Side-chain substitutions in a nanobody modelled against a putative pterin-4-alpha-carbinolamine dehydratase

The target, a putative pterin-4-alpha-carbinolamine dehydratase from Pseudomonadota: MIHKLTSEERATQIAALHGWQAATGRDAIQRQFKFADFNEAFGFMTRVAIKAQEMDHHPEWFNVYDKVEITLSTHEANGVTERDIRLAAFIDSITA

The starting binder, a nanobody of 112 residues: EVQLVESGGGLVQAGGSLRLSCVASGIILAHDTLAWYRQPPGNERDWVATIPAKYIRYADSVKGRFTVSRDNAKNTLYLQMNSLEPEDTATYYCWDINNGIWGQGTLVTVSS

Computed backbone of the complex, before any changes:
């Protein structure tokens, strides 16, 4: 059921996304975000968390004050799947 | 049941214009991240444009010539292609990234 994208499929599909890059040395995609302040960063993370729970697909992420780093990969596939692309697209839709 | 259908492709002379449509059924496109891709004969699919809620982005090769838009009332994504060049010849696909659905494609041929 869960299909791990080939490197070619991953590169092609992340081209449509904003600011996502293949992680070096790992089958994952990453994007860094900077907000005006902590309230904006945390509000963004809250919206992502709600969507992630709805999808039952959760990011690996890190936050310091106005900065957020998100890494997406599908653990059971040991790589990037359509679930990661779909969550990334949602994140793009709520990000400046 | 759920599908995206592209239309509007055809043969056009260089310098001409075409408008492509992508009509969805079984899903609602409003609020989704939507993209156009194209696959030149014998090549891989290349990204053309993405329409998110805030910024529309275009591949450098089409910027200034192509315009993407959506009509949520008609559940339709559009690609207006102007100043067409022979290198724009490809099968054009729409993609609803949020739902993971691709269309079947519409062929655009630009003659010199």
């Amino acid at each position: 059921m869960i299909h791990k994208l080939t490197s070619e499929e991953r590169a092609t599909q992340i081209a449509a996304l904003h600011g996502w890059q293949a992680a070096t040395g790992r089958d994952a995609i990453q994007r860094q975000f900077k907000f005006a302040d902590f309230n904006e960063a945390f509000g963004f993370m809250t919206r992502v968390a709600i969507k992630a729970q709805e999808m039952d697909h959760h990011p690996e992420w890190f936050n310091v004050y106005d900065k957020v780093e998100i890494t997406l990969s599908t653990h059971e596939a040991n790589g990037v799947t359509e679930r990661d692309i779909r969550l990334a697209a949602f994140i793009d839709s709520i990000t400046a | 049941e759920v599908q995206l259908v592209e239309s509007g492709g055809g043969l056009v002379q260089a310098g001409g214009s075409l408008r492509l449509s992508c009509v969805a059924s079984g899903i609602i496109l409003a609020h989704d991240t939507l993209a156009w891709y194209r696959q030149p004969p014998g090549n891989e699919r290349d990204w053309v444009a993405t329409i998110p809620a805030k910024y529309i982005r275009y591949a450098d090769s089409v910027k200034g010539r192509f315009t993407v838009s959506r009509d949520n009332a008609k559940n339709t994504l559009y690609l207006q292609m102007n100043s067409l060049e022979p290198e724009d010849t490809a099968t054009y696909y729409c993609w609803d990234i949020n739902n993971g659905i691709w269309g079947q494609g519409t062929l655009v041929t630009v003659s010199s």

The site is mostly helical. It comprises target E8, T12, Q13, A15 and A16, the adjoining loop residues L17 and H18, and a second stretch from I85 to the terminal A96. The nanobody meets it with CDR2, CDR3 and framework residues, including Y37 and W47, which lie against target A16. Numbering is sequential along each chain and follows no antibody scheme. All structures and outcomes here are computed predictions, and no binding was measured. Each variant is built on and compared with the incumbent, the best design up to that point.

The first variant combines T33N in CDR1 with T50S in CDR2. Binder T33 only grazes target A89 and S93, while T50 hydrogen-bonds to the backbone of target A16. The pair is predicted to be harmless but no improvement, so the starting design stays. N33 hydrogen-bonds to target S93 and the A89 backbone, S50 keeps the bond to A16, and binder Y55 bonds to target H18. Extra hydrogen bonds may only repay the cost of displacing water.

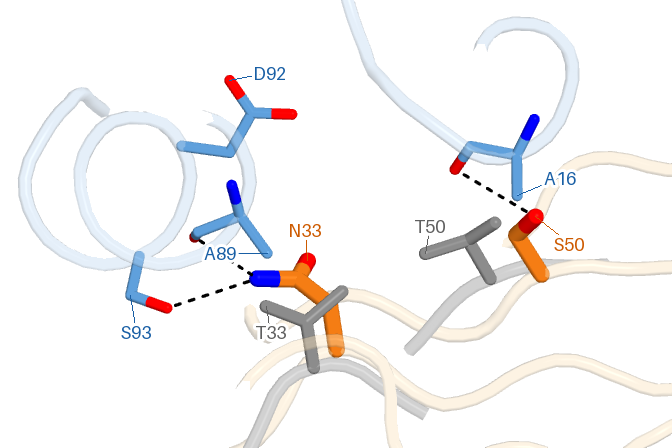
T33N and T50S with target A16, A89, D92 and S93, showing old side chains in gray, new ones in orange and target residues in blue. Dashes in these pictures mark polar contacts in a single prediction; some don't hold up in repeat predictions, and the text doesn't count them.

R57L replaces a CDR2 arginine that hydrogen-bonds to the backbone of target A15, A16 and L17. The variant is a far poorer predicted binder, and no reliable complex emerges. Arginine can donate to carbonyl oxygens left exposed where a helix ends, which leucine cannot do.

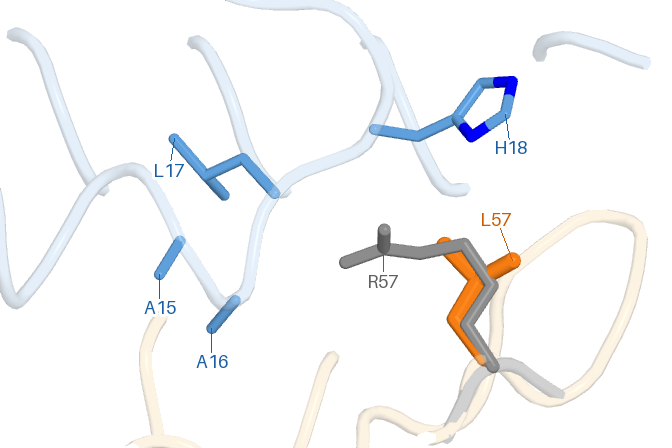
R57L overlaid on the earlier pose, beside target A15 to H18.

K54I, also in CDR2, changes a lysine that rests against target A96. It is predicted to diminish binding sharply, leaving the placement uncertain. Lysine's flexibility, or its charge near the target's C-terminus, may matter, although this modest contact does not explain so large a loss.

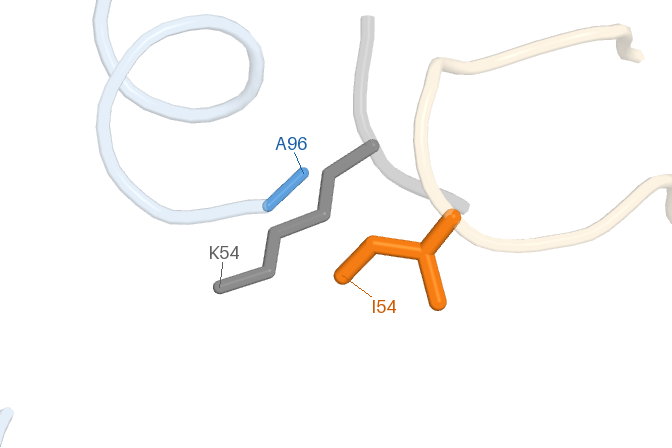
K54I beside target A96.

R57Y puts an aromatic ring in place of the arginine bonded to the target A15 to L17 backbone. A large predicted loss follows, without a dependable pose. Tyrosine can donate a hydrogen bond, but its rigid ring and lone hydroxyl probably cannot reproduce the reach of the guanidinium group.

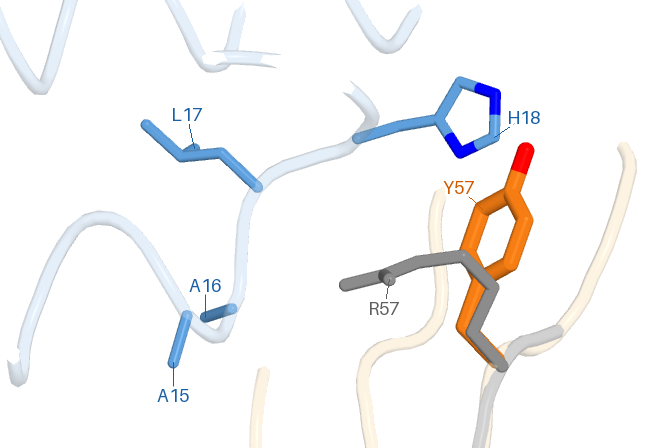
R57Y superimposed on the earlier pose, with target A15 to H18.

T50S and R57S together alter residues that both hydrogen-bond to the backbone around target A16. The combination is expected to hurt, though less than the previous substitutions at 57. S50 keeps its bond and binder Y55 settles against target H18, but S57 makes no lasting contact. Since T50S was tolerated alongside T33N, the missing arginine is the likelier cause.

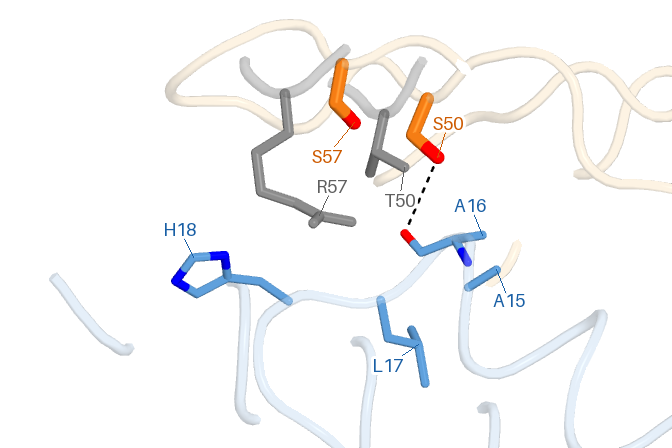
T50S and R57S near target A15 to H18.

A35F enlarges a CDR1 alanine that just brushes target A16. It is predicted to be very harmful, and the nanobody finds no convincing position. A phenyl ring probably has no room where the two proteins approach so closely.

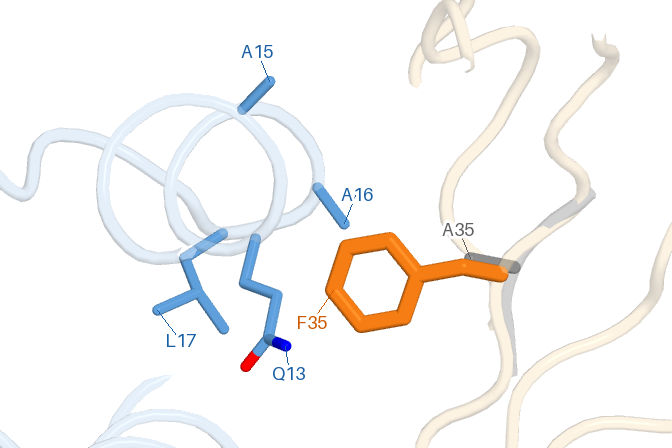
A35F placed on the earlier pose, with target Q13, A15, A16 and L17.

T50V swaps a methyl for the hydroxyl of the binder threonine bonded to the target A16 backbone. Predicted binding falls steeply, and the pose becomes unreliable. Valine has nearly the shape of threonine, and serine was tolerated, so the hydroxyl appears to be what this position needs.

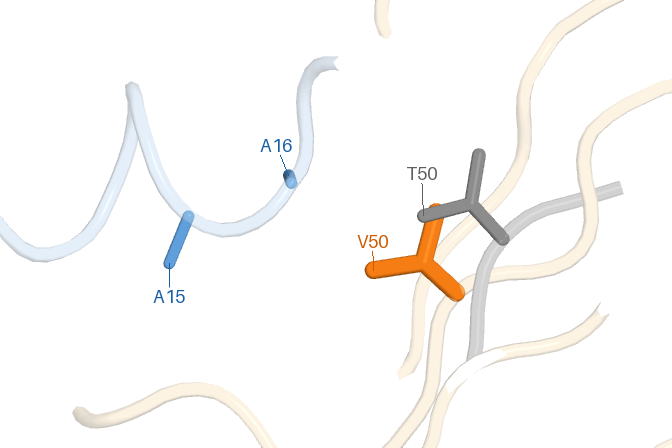
T50V next to target A15 and A16.

The next variant pairs T33V with I56T. Binder T33 sits at the fringe of target A89 and S93, and I56, in CDR2, has no persistent contact. This is a better predicted binder and becomes the incumbent, carrying both substitutions forward. V33 now fits against target A89 and S93, while T56 stays clear. Nonpolar contact with the helix is a plausible reason, but neither substitution is tested alone.

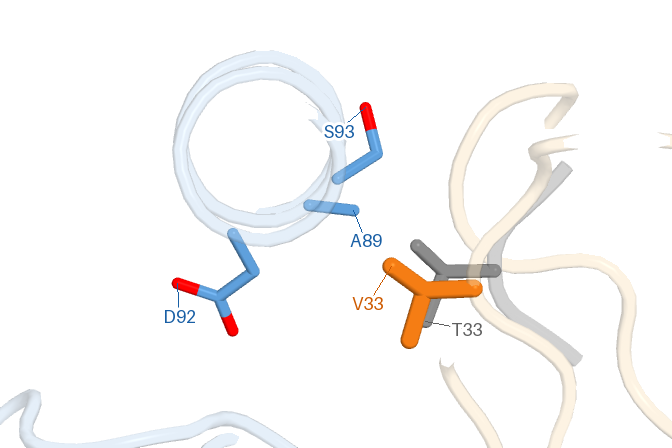
T33V with target A89, D92 and S93.

Y55L changes a CDR2 tyrosine that lightly touches target A96. Predicted binding is essentially unchanged, and the incumbent keeps its tyrosine. L55 makes no sustained contact, which suggests that the ring contributes little in this design.

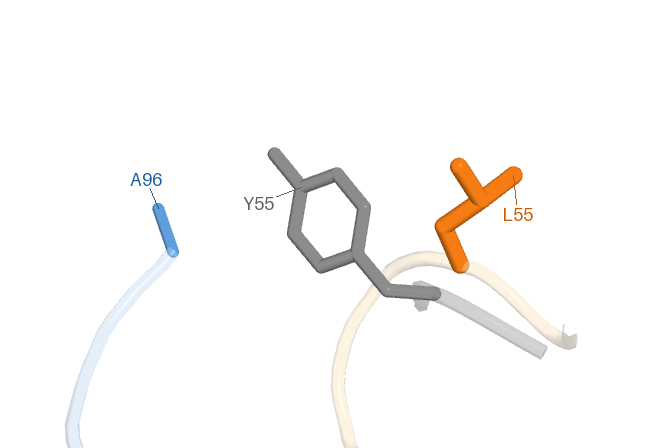
Y55L near target A96.

T50M lengthens the binder side chain that lies against target A16 and bonds to its backbone. The substitution is expected to hurt badly, and no trustworthy complex forms. Methionine lacks the hydroxyl, as valine does, and may also crowd the helix.

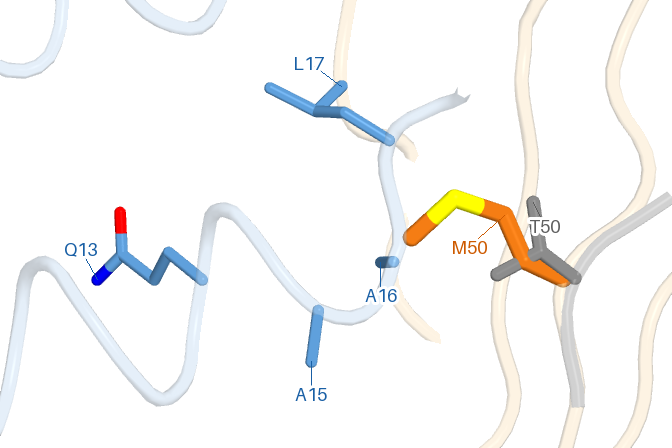
T50M overlaid on the earlier pose, with target Q13, A15, A16 and L17.

Y55F and R57F are made together, changing the binder tyrosine that skims target A96 and the arginine that holds the A15 to L17 backbone. The result is a heavy predicted loss with no settled pose. Position 55 tolerated leucine, whereas every replacement at 57 has accompanied a loss, so R57F is the likely cause.

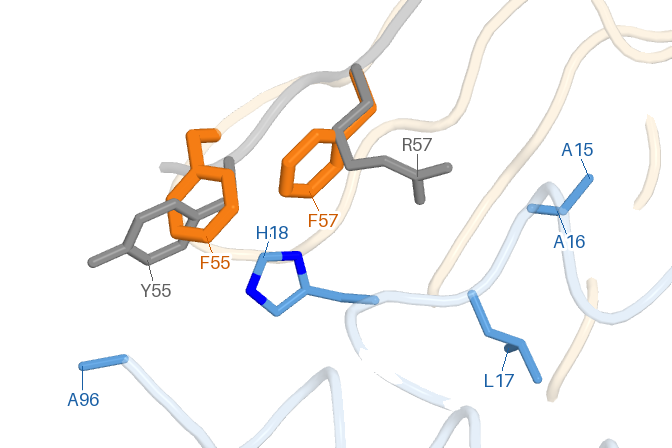
Y55F and R57F set on the earlier pose, with target A15 to H18 and A96.

W95Y shrinks the CDR3 tryptophan that lies across target Q13 and I85. It is predicted to diminish binding greatly, and the docking is uncertain. The broad indole bridges both stretches of the site, a span that the smaller tyrosine ring probably cannot cover.

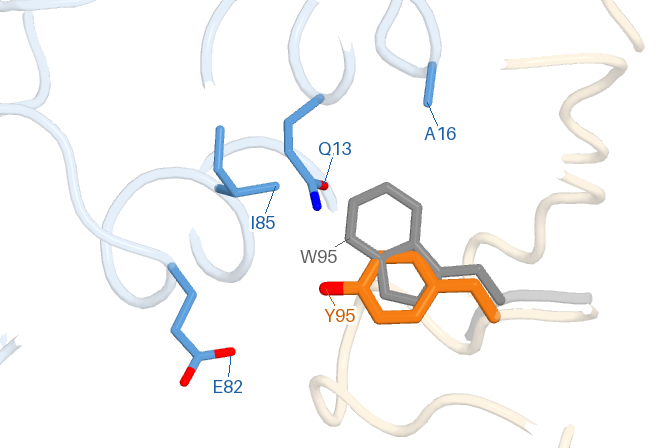
W95Y among target Q13, A16, E82 and I85.

I97V trims a methyl from a CDR3 isoleucine in contact with target L17 and A89. It is predicted to be helpful and joins the incumbent. V97 keeps the contact with A89 and gives up L17. Elsewhere, binder W95 reaches target A16, and Y55 lies against and hydrogen-bonds to target H18. The shorter side chain may let the surfaces seat more closely.

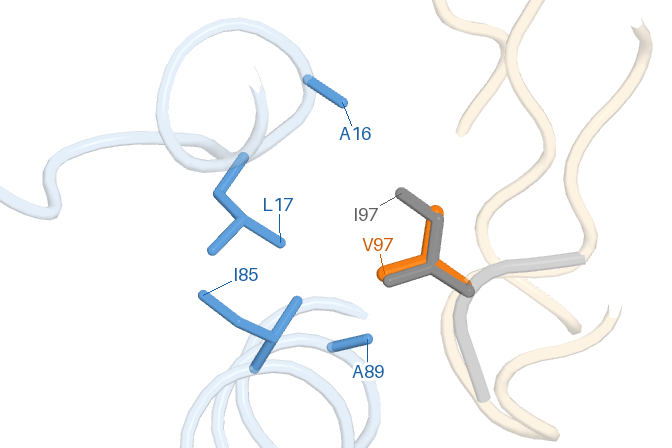
I97V with target A16, L17, I85 and A89.

V97N and N98Y change adjacent CDR3 residues. Both touch target A89, and N98 also hydrogen-bonds through its own backbone to target R86. This is a much poorer predicted binder, with no credible placement. A polar amide against alanine or a bulky ring at 98 could each be responsible, and the variant does not separate them.

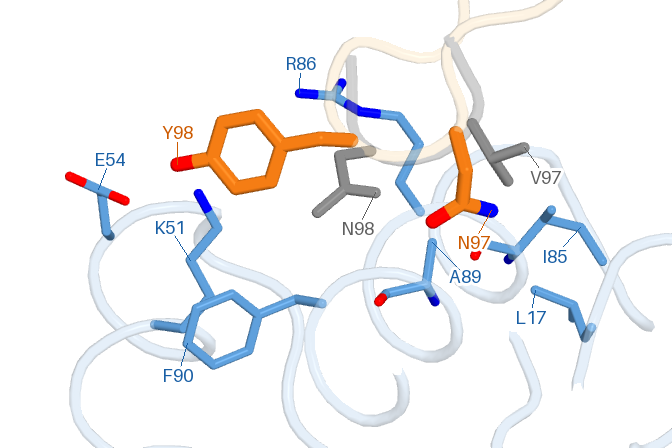
V97N and N98Y superimposed on the earlier pose, with target L17, I85, R86, A89 and F90.

A53R introduces a long, charged side chain at a CDR2 position with no regular target contact. The predicted loss is large. Binder R53 comes close to target R47, and repulsion between the positive charges probably outweighs a new hydrogen bond from binder Y37 to the target A16 backbone.

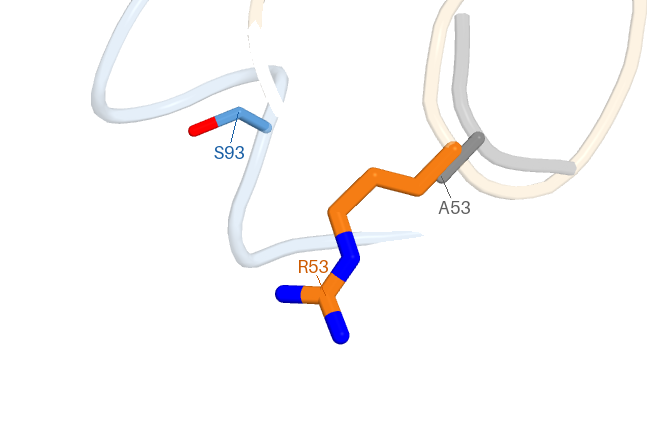
A53R near target S93.

T50E substitutes an acid for the binder threonine that touches target A16 and bonds to its backbone. It is predicted to be severely harmful, and the complex is poorly defined. A carboxylate cannot donate a hydrogen bond to a backbone carbonyl and is costly to bury, consistent with the need for a small hydroxyl residue.

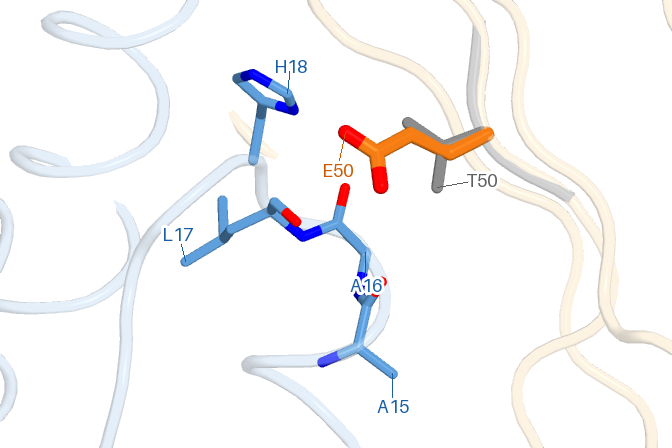
T50E laid over the earlier pose, beside target A15 to H18.

P52V replaces a CDR2 proline that makes no consistent contact with the target. It is predicted to boost binding substantially and enters the incumbent. V52 nestles against target S93 and A96, and binder Y55 moves from target H18 to A96, while binder W95 loses its contact with target A16. Valine probably fills unused space at the helix end, and removing proline may also let the loop adjust.

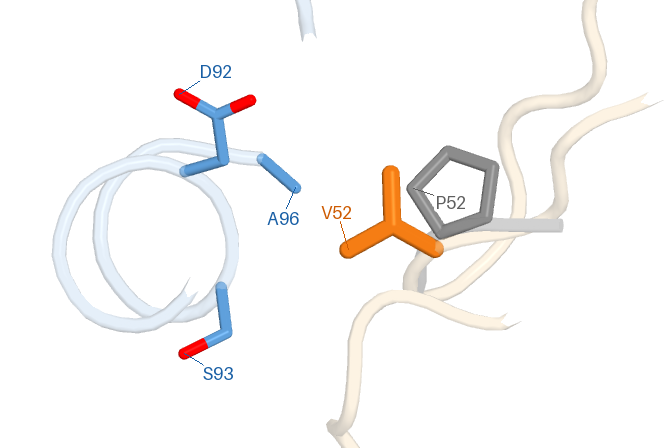
P52V with target D92, S93 and A96.

N98H changes the CDR3 asparagine that rests on target A89 and bonds through its backbone to target R86. The substitution is expected to hurt greatly, and no firm pose results. Histidine could in principle make the same backbone bond, so its ring may fit poorly or disturb the loop, as tyrosine may have done.

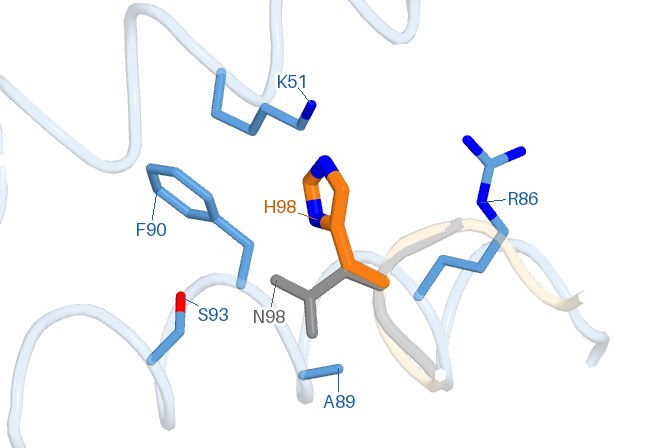
N98H overlaid on the earlier pose, with target K51, R86, A89, F90 and S93.

The best design overall carries T33V, P52V, I56T and I97V. It is a far better predicted binder than the start, and its interface is modelled with confidence.

Its sequence is: EVQLVESGGGLVQAGGSLRLSCVASGIILAHDVLAWYRQPPGNERDWVATIVAKYTRYADSVKGRFTVSRDNAKNTLYLQMNSLEPEDTATYYCWDVNNGIWGQGTLVTVSS

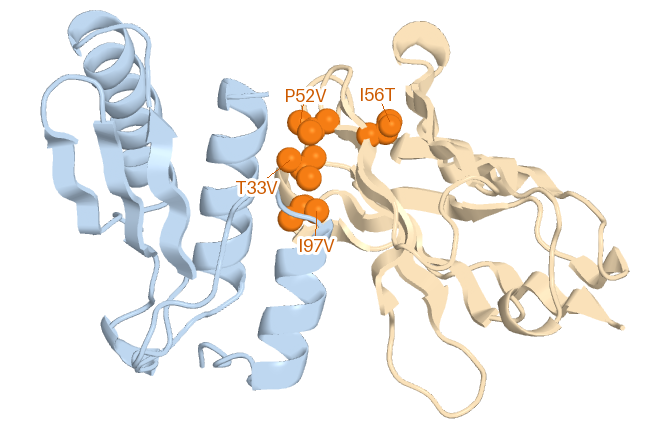
The whole final complex, with the target in pale blue, the binder in pale orange and side chains that differ from the start as orange spheres.

Against this target, the predictions favor polar anchors on the backbone around A15 to L17, supplied by an arginine at binder position 57 and a small hydroxyl residue at 50. They favor tryptophan at binder 95 across target Q13 and I85, and asparagine at 98 beside target R86 and A89. Framework Y37 and W47 cover target T12, A15 and A16 in the final model but were never varied.

Along the target surface formed by A89, S93 and A96, the predictions favor compact nonpolar side chains. Valine at binder 52 and 97 each gives a predicted gain alone, while valine at 33 is supported only together with I56T. Binder position 55 tolerates leucine, and its contacts with target H18 do not track the outcome. The changes to avoid are loss of the hydrogen-bond donors at binder 50 and 57, a smaller ring at 95, aromatic bulk at 35 or 98, isoleucine in place of lysine at 54, and a positive charge at 53, near target R47.